The binder covers a largely helical surface of a transposase, where leucine, phenylalanine, methionine and alanine side chains lie among charged residues and neighboring loops. It is a 64-residue minibinder, and its first two helices face the target.

Target sequence: MGVPLRCLDYTCVSRRAKSVNVSFKTVTRGEITHLVIDSTGLKLFGEGEWKVKKHGKERRRIWRKLHLAVDSKTHEIICADLSLNNVTDLEGFPGLIRQTHRKIRSVAADGAYDTRLCHDELRRKKIRTLIPPRKGAGYWPGEYEDRNRGVANQRLSGSNARWKWTTEYNRRSIAETAMYRVKQLFGGSLTLRDYDGQVAEALAMVRALNKMTKAGMPESVRIA

Starting binder: MKIKLSKLMKKFVIFAVENGVDDDDFDDFIARVMKNYKKVDPDDEEGLRRYFRRALEELREERR

Computed backbone of the complex, before any changes:
Amino acid sequence: MGVPLRCLDYTCVSRRAKSVNVSFKTVTRGEITHLVIDSTGLKLFGEGEWKVKKHGKERRRIWRKLHLAVDSKTHEIICADLSLNNVTDLEGFPGLIRQTHRKIRSVAADGAYDTRLCHDELRRKKIRTLIPPRKGAGYWPGEYEDRNRGVANQRLSGSNARWKWTTEYNRRSIAETAMYRVKQLFGGSLTLRDYDGQVAEALAMVRALNKMTKAGMPESVRIA
Amino acid sequence: MKIKLSKLMKKFVIFAVENGVDDDDFDDFIARVMKNYKKVDPDDEEGLRRYFRRALEELREERR
């Protein structure tokens, strides 16, 4: 029996949120033309989550990492996940992408995702990969055409600038905008104390943002 | 008004999580809350909780 992409992994993701009965899902259908992936930090304020650094630079703040995948055309947040701050972006990438079963034409992410793990996940799904090669990157033998074109561009032009222009990579700023909007509407911190509660809080914030965005919320021009 | 909304929305999210609002109810709950949010003082903590509670109770009554 072939279950194509871990509908069962929703069970694992839902395990994080199930104690508070909130999960992240969208009802939108159809192909996603361009998905942008990024992450941002959300601060924690709570007992035991604070400590004073011996060298005095940090003021007892622990944070969580909010991972987002955003449709750059619609601005809808398609995937969202919360992790501990020591989970790297690339470690969270496969699980984040698997939250949706919609076909994805292309994915853009920053250079921290320039790893075989991330490229393999996208290649298996036949997704056009827009991840800038790390500085000084070498070619990868095998079927890494999207990446190797980026490497060739980097070597020919001395930077990723031409590659970013020709691929329209700058549309990745939509994820930064989405993260900014989450923080503007709900604050840059999580208030619930237990981790499962923090996951539920973060996912509910994202769901609420999607709903408010779809409703044209609150556009003074249209409100009577 | 924009300031009022951000204060309200954070408290709404916390209320929804603490009261176990599930996926099936969440979208309808937020729509109901947003219908009259301008009449609620987001700095009145008890008034806001009553507003959210009433909206949630009405939604759950409709779902029986």
């Amino acid at each position: 029996m072939g279950v194509p992409l871990r509908c069962l992994d929703y069970t694992c993701v839902s395990r994080r949120a199930k104690s508070v009965n909130v999960s992240f899902k969208t009802v939108t259908r159809g192909e996603i033309t361009h998905l942008v992936i990024d992450s941002t930090g959300l601060k924690l304020f709570g007992e035991g989550e604070w400590k004073v650094k011996k060298h005095g630079k940090e003021r007892r703040r622990i944070w969580r990492k909010l991972h987002l995948a955003v449709d750059s055309k619609t601005h809808e947040i398609i995937c969202a996940d919360l992790s501990l701050n020591n989970v790297t972006d690339l470690e969270g990438f496969p699980g984040l992408i698997r939250q949706t079963h919609r076909k994805i034409r292309s994915v853009a992410a920053d250079g921290a995702y320039d790893t075989r793990l991330c490229h393999d996940e996208l290649r298996r799904k036949k997704i056009r990969t827009l991840i800038p090669p790390r500085k000084g990157a070498g070619y990868w033998p095998g079927e890494y055409e999207d990446r190797n074109r980026g490497v060739a561009n980097q070597r020919l032009s001395g930077s990723n600038a031409r590659w970013k222009w020709t691929t329209e990579y700058n549309r990745r700023s939509i994820a930064e905008t989405a993260m900014y909007r989450v923080k503007q509407l709900f604050g840059g911190s999580l208030t619930l104390r237990d981790y499962d509660g923090q996951v539920a809080e973060a996912l509910a914030m994202v769901r609420a943002l999607n709903k408010m965005t779809k409703a044209g919320m609150p556009e003074s021009v249209r409100i009577a | 008004m924009k300031i009022k909304l951000s204060k309200l929305m954070k408290k709404f999210v916390i209320f929804a999580v603490e009261n176990g609002v599930d996926d099936d109810d969440f979208d309808d709950f937020i729509a109901r809350v947003m219908k009259n949010y301008k009449k609620v003082d987001p700095d009145d903590e008890e008034g806001l909780r009553r507003y959210f509670r009433r909206a949630l109770e009405e939604l759950r009554e409709e779902r029986r």

Structures and binding effects alike are computed predictions, with no experimental measurement behind them. Each step makes several replacements in the working design, the best so far, and is compared with it. Replacements are always in the binder; residues numbered above 64 are the target's, and lower-numbered target residues are identified as such.

The first step combines Val17Trp, Gly20Thr and Phe26Glu. Val17 rests against Leu192 and Ala200, Gly20 is a loop residue without a stable partner, and Phe26 covers Ala204, Arg207 and Ala208. The modelled interface deteriorates sharply, and the binder cannot be placed reliably. A carboxylate probably suits the alanine patch poorly, and tryptophan may crowd the valine's site.

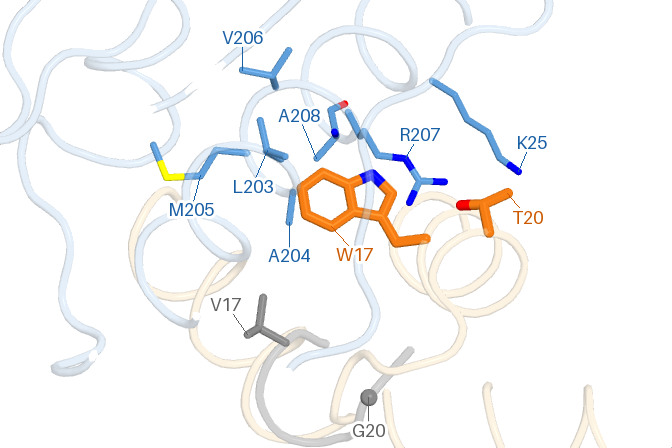
Val17Trp and Gly20Thr near target Ala204, Met205 and Arg207, with old side chains gray, new ones orange and target residues blue. These views use one predicted model apiece and draw its polar contacts as dashes; the text follows the consensus of the predictions, so the two can differ.

Val13Ala, Phe26Gln and Ile30Glu come next. Val13 touches Phe186, Glu201, Ala204 and Met205, Phe26 covers the alanine patch, and Ile30 meets Ala208 and Lys211. The deterioration is severe, leaving no dependable binding geometry. Shrinking one nonpolar side chain and making the others polar probably removes too much hydrophobic surface.

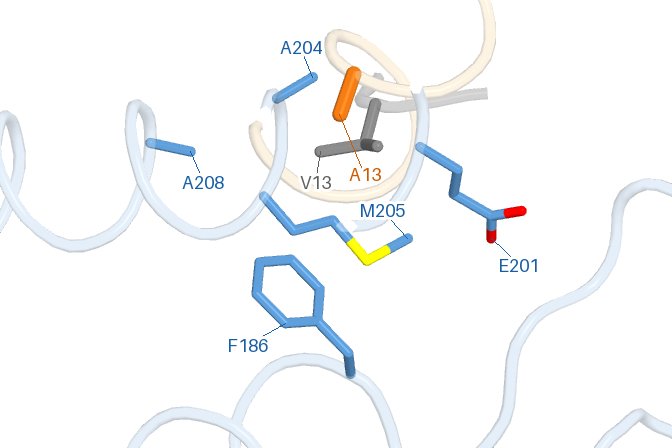
Val13Ala beside target Phe186, Ala204 and Met205.

Leu5Phe, Asp24Gln and Phe26Asp alter a leucine lying against Met212 and Pro218, an aspartate grazing target Lys25, and the same aromatic ring. Again the modelled interface deteriorates greatly, with no credible placement. Loss of the ring is common to these steps and is a plausible cause, though never isolated.

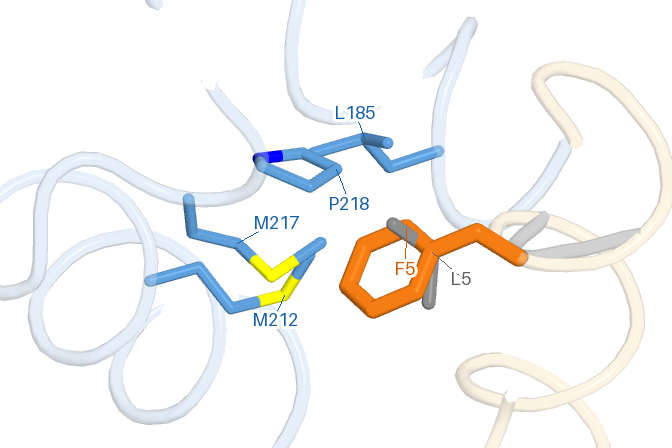
Leu5Phe near target Met212, Met217 and Pro218.

The fourth step brings Ser6Phe, Glu18Arg and Phe26Tyr. Ser6 touches Leu185, Glu18 only brushes Leu192, and Phe26 still lies over Ala204, Arg207 and Ala208. The modelled interface improves, and this variant becomes the working design. In a shifted pose, Phe6 spans Arg181, Gln184, Leu185, Met212 and Pro218, while Arg18 leans on Leu192. Tyr26 stays against Ala204 and Arg207 and hydrogen-bonds to the Ala204 backbone. Lys10 gives up a salt bridge with Glu201 and gains a hydrogen bond to Ser189. Broader burial at position 6 and a ring with a polar tip at 26 may both contribute.

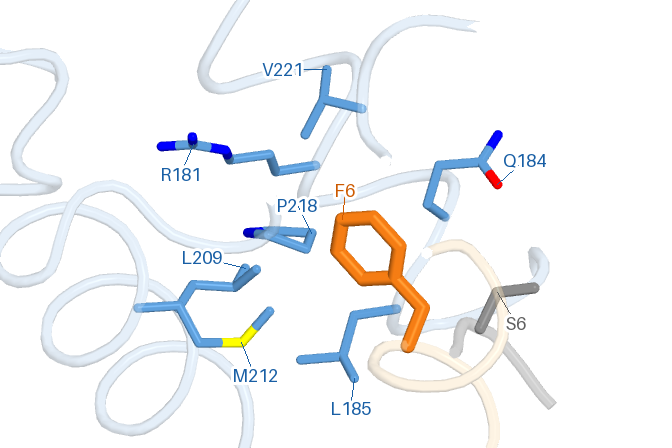
Ser6Phe among target Arg181, Gln184, Leu185, Met212 and Pro218.

Lys10Glu is paired with Asn19Leu and Asp24Tyr. Lys10 lies along Leu185, Phe186 and Met205, hydrogen-bonding to Ser189 and the Phe186 backbone; the other two have no lasting target contact. A large deterioration follows, and no reliable pose emerges. Glutamate cannot donate hydrogen bonds as lysine does, which likely matters beside backbone carbonyls.

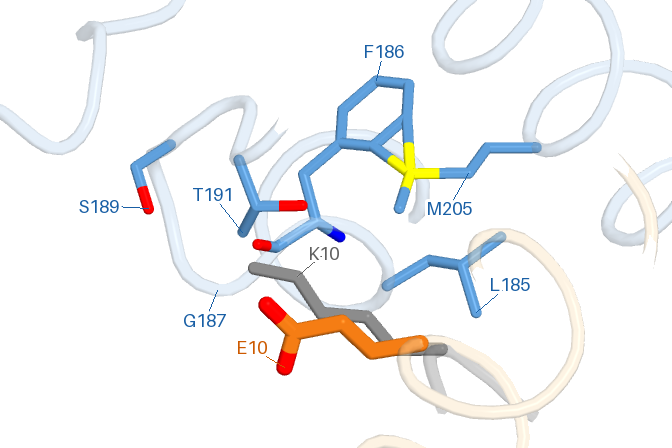
Lys10Glu beside target Leu185, Phe186 and Ser189.

Val13Ile, Ile14Val and Val17Asn all fall on the first helix. Val13 contacts Ala204 and Met205, Ile14 contacts Thr191 and Met205, and Val17 contacts Leu192 and Ala200. The modelled interface deteriorates markedly. Ile13 keeps its partners, but Val14 loses Met205, Asn17 loses Ala200, and Tyr26 loses its backbone hydrogen bond. A shorter side chain at 14 and a polar one at 17 may loosen the fit of both helices.

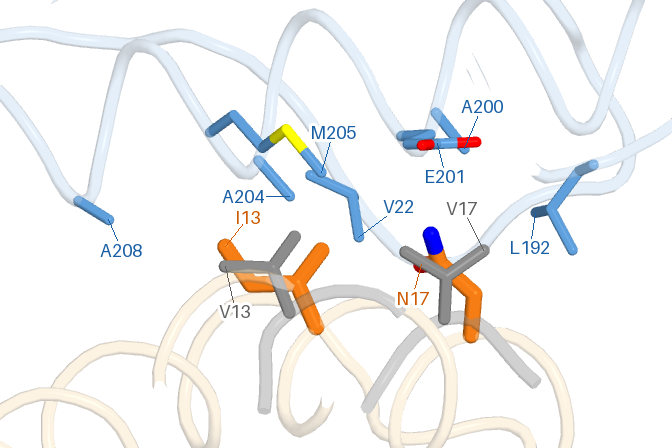
Val17Asn and Val13Ile near target Leu192, Ala200, Ala204 and Met205.

On the second helix, Asp27Asn, Ala31Leu and Met34Gln change a salt-bridge partner of Arg207, an alanine just reaching Lys211, and a methionine against Lys211, Met212 and Met217. Here the modelled interface deteriorates. Asn27 and Leu31 both touch Lys211, but the salt bridge is gone and Gln34 retains only Met212. Lost charge pairing and weaker nonpolar contact are both reasonable explanations.

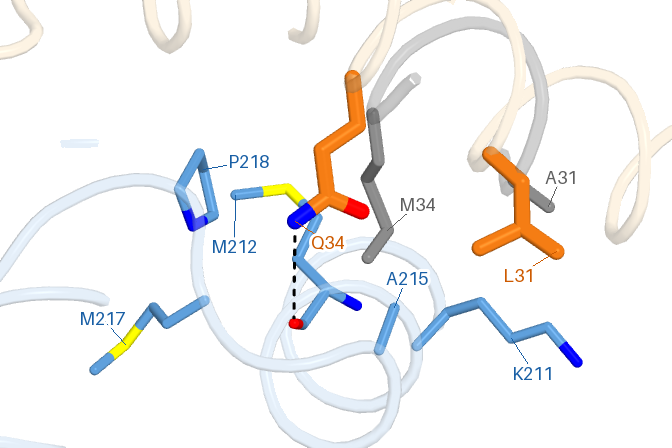
Met34Gln and Ala31Leu near target Lys211, Met212 and Met217.

The eighth step makes Val13Ala, Val17Leu and Val21Phe. Val13 sits on Ala204 and Met205, Val17 on Leu192 and Ala200, and Val21 has no regular partner. The result is a steep deterioration. Ala13 reaches only Met205, Leu17 trades Leu192 for Glu201, and Phe21 adds no stable contact. All remain nonpolar, suggesting that shape matters here as well as hydrophobicity.

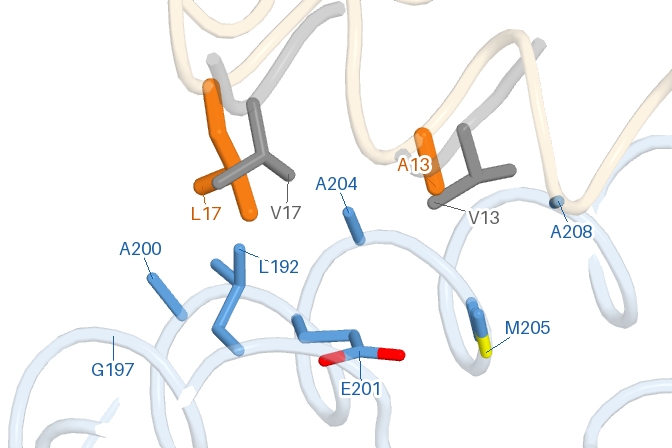
Val17Leu and Val13Ala near target Ala200, Glu201 and Met205.

Ile3Val, Lys10Leu and Met34Glu involve a residue off the interface, the lysine bonded to Phe186 and Ser189, and the methionine against Lys211, Met212 and Met217. The modelled interface deteriorates heavily, and the binder's position becomes uncertain. Leucine has no side-chain hydrogen-bond donor, and glutamate brings charge to a methionine-rich patch; either could be responsible.

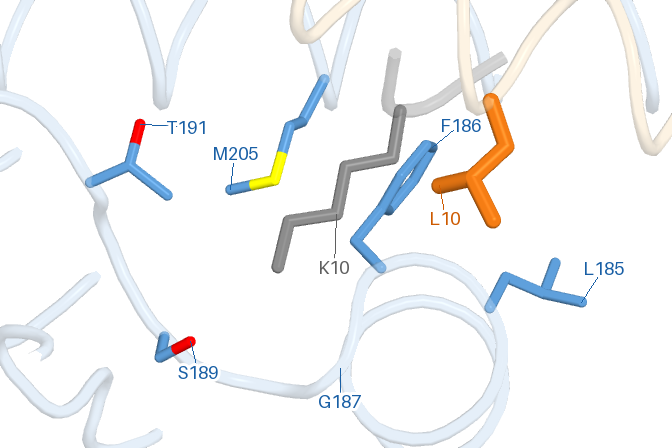
Lys10Leu beside target Phe186, Ser189 and Met205.

Ala31Leu returns with Tyr51Phe and Phe52Leu. Ala31 skims Lys211, while the two aromatic residues, on the third helix, make no steady target contact. This combination improves the modelled interface and is carried forward. Leu31 settles against Lys211, Asp27 gains a salt bridge to that lysine, and Ile14 exchanges Met205 for Glu201. Phe51 and Leu52 stay off the interface, so any effect is presumably indirect. Leucine may help by covering the lysine's hydrocarbon stem, although it did not rescue the seventh step.

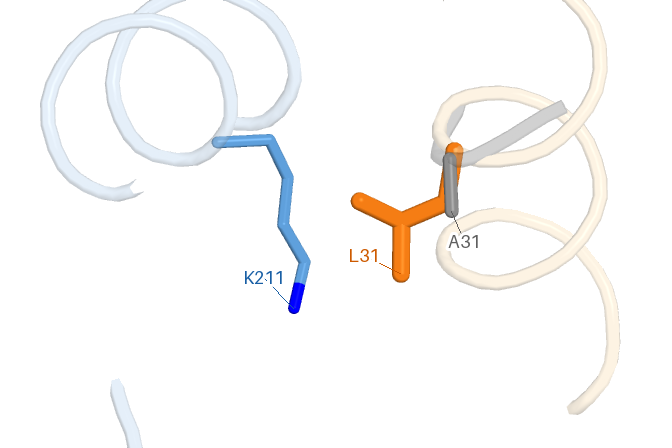
Ala31Leu beside target Lys211.

Next, Leu5Phe accompanies Ile30Val and Leu48Ala. Leu5 contacts Met212, Met217 and Pro218, Ile30 contacts Ala208 and Lys211, and Leu48 has no stable target partner. The modelled interface deteriorates. Phe5 exchanges Pro218 for Val221, Val30 keeps its neighbors, and the Asp27 bridge to Lys211 disappears. The smaller residues at 30 and 48 may support the helices less well, but the contacts do not settle the cause.

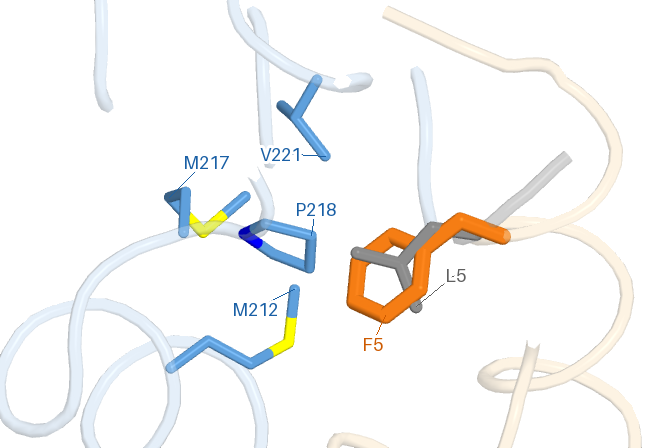
Leu5Phe near target Met212, Met217, Pro218 and Val221.

The twelfth step introduces Leu5His, Met9Pro and Ile14Val. Leu5 occupies the methionine-rich patch, Met9 touches Ala208 and Met212, and Ile14 touches Thr191 and Glu201. The deterioration is large. His5 merely grazes Val221, Pro9 meets Phe186 instead of the methionine's partners, and Val14 keeps only Thr191. Phe6 also leaves Arg181, Gln184 and Leu185. Proline lacks the amide hydrogen that a helix needs and may distort this whole stretch.

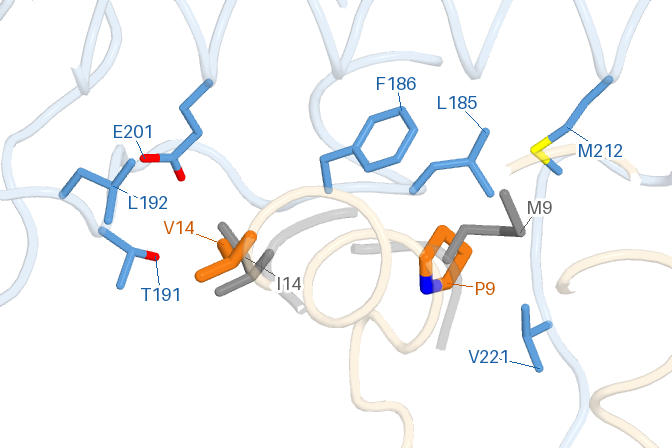
Met9Pro and Ile14Val near target Phe186, Thr191 and Met212.

Leu5Phe then appears with Ile3Glu and Asp22Ser. Leu5 lies against Met212, Met217 and Pro218, whereas Ile3 and Asp22 have no persistent partners. The modelled interface improves, giving a new working design. Phe5 retains the leucine's contacts, Glu3 stays clear of the target, and Ser22 brushes target Leu5. Ile14 regains Met205, though Asp27 loses its bridge to Lys211. The ring may fill the patch more fully, but its earlier appearances suggest that any benefit depends on the accompanying replacements.

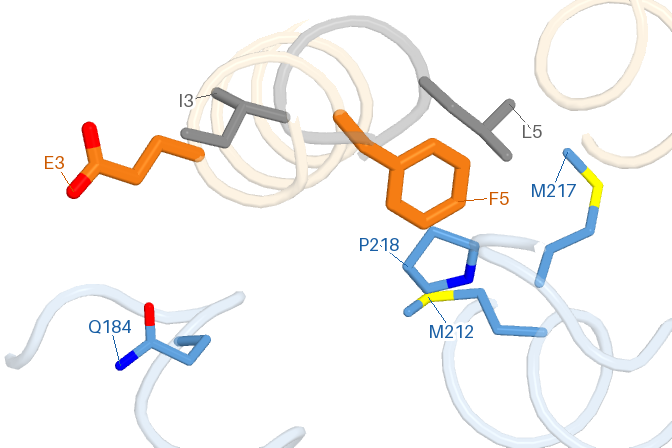
Leu5Phe and Ile3Glu, with target Gln184, Met212, Met217 and Pro218.

Asp23Ala, Tyr26Ile and Arg63His follow. Asp23 holds Arg207 through a salt bridge and a backbone hydrogen bond, Tyr26 touches Arg207 and bonds to the Ala204 backbone, and Arg63 is off the interface. The modelled interface deteriorates drastically, with no trustworthy pose. Removing both the carboxylate and the phenolic ring probably unfastens the second helix from the Arg207 region.

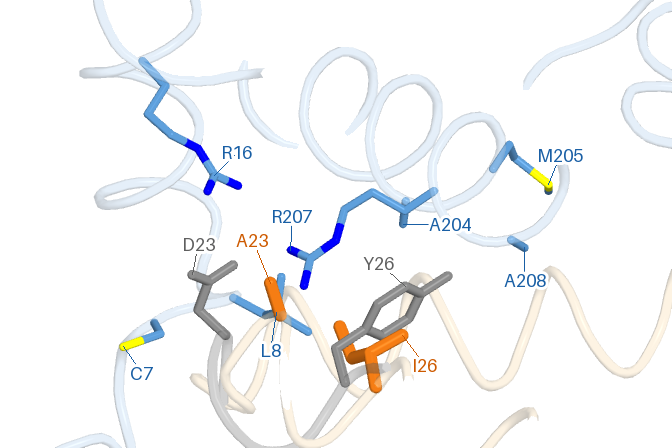
Asp23Ala and Tyr26Ile near target Ala204, Arg207 and Ala208.

The fifteenth step joins Val13Ile, Ile14Arg and Arg18Ile. Val13 contacts Ala204 and Met205, Ile14 contacts Thr191, Glu201 and Met205, and Arg18 contacts Leu192. A pronounced deterioration results. The pose shifts: Ile13 adds Phe186, Arg14 hydrogen-bonds to Thr191, and Ile18 stays on Leu192, while Phe6 loses Arg181 and Met212. The new hydrogen bonding apparently fails to repay the lost packing.

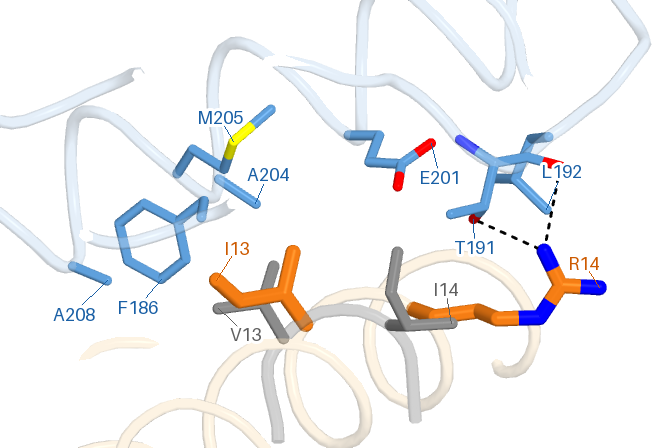
Val13Ile and Ile14Arg near target Phe186, Thr191 and Met205.

With Val13Phe, Val21Ile and Met34Val, the residues changed are the valine over Ala204 and Met205, a loop valine without a partner, and the methionine reaching Lys211, Met212 and Met217. The modelled interface deteriorates severely, and no convincing placement remains. Phenylalanine may be too bulky against the target helix, and valine too short for the methionine's role.

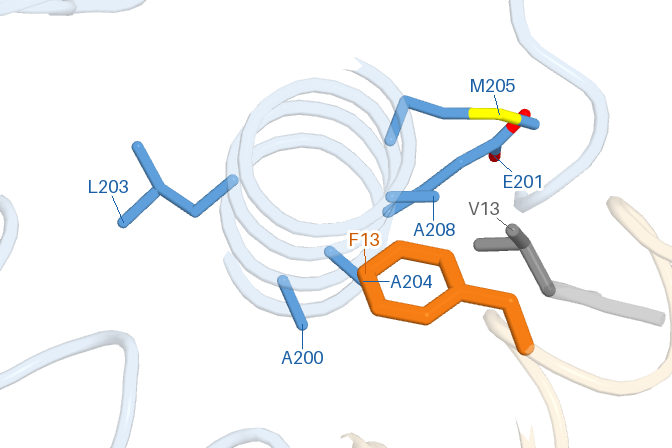
Val13Phe near target Glu201, Ala204 and Met205.

Phe5Leu is combined with Arg18Gly and Arg64Met. Phe5 covers Met212, Met217 and Pro218, Arg18 rests on Leu192, and Arg64 has no steady contact. The modelled interface deteriorates greatly. Leu5 keeps the same partners and Met64 finds none, but Gly18 leaves Leu192 and only grazes target Val13. The pose moves, and Lys10 loses a hydrogen bond to Ser189. Since leucine served at position 5 in earlier working designs, glycine, which removes the side chain and tends to weaken helices, is the likelier cause.

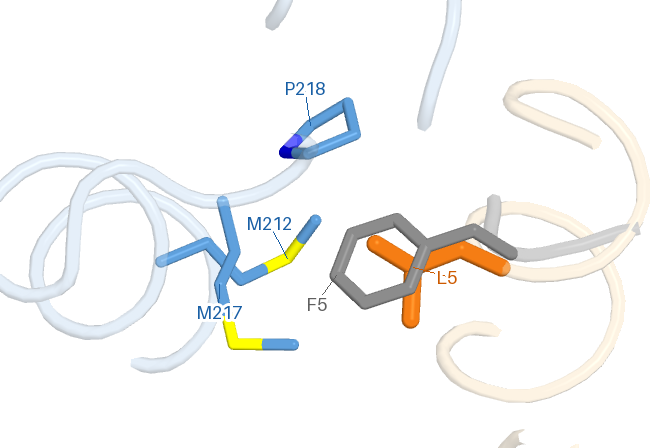
Phe5Leu beside target Met212, Met217 and Pro218.

The best design overall comes from the thirteenth step. It carries Ile3Glu, Leu5Phe, Ser6Phe, Glu18Arg, Asp22Ser, Phe26Tyr, Ala31Leu, Tyr51Phe and Phe52Leu, and its modelled interface is confidently placed and greatly improved over the start.

Final binder: MKEKFFKLMKKFVIFAVRNGVSDDDYDDFILRVMKNYKKVDPDDEEGLRRFLRRALEELREERR

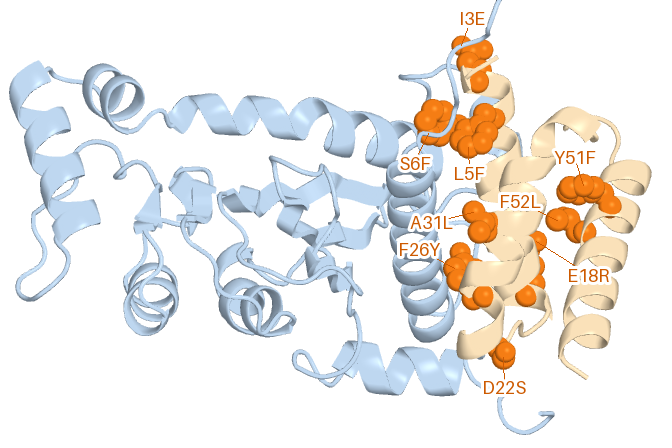
The final complex, with the target pale blue, the binder pale orange and side chains that differ from the start as orange spheres.

Because replacements came in groups, the preferences of single positions remain inferences. The predictions favor large nonpolar side chains around the target's Leu185, Met212, Met217 and Pro218: phenylalanine at binder position 6, phenylalanine or leucine at 5, and methionine at 9 and 34. Along Leu192, Ala200, Ala204 and Met205 they favor compact branched residues, namely Val13, Ile14 and Val17, with Arg18 alongside and Ile30 over Ala208.

The favored polar groups have specific partners. Lys10 bonds to the backbone of Phe186 and Ser189, Asp23 and Asp27 pair with Arg207, and an aromatic ring at 26, tyrosine in the best design, lies over Ala204. The predictions argue against removing that ring or the lysine, resizing Val13, putting polar residues at 17, 30 or 34, and placing proline or glycine within the first helix.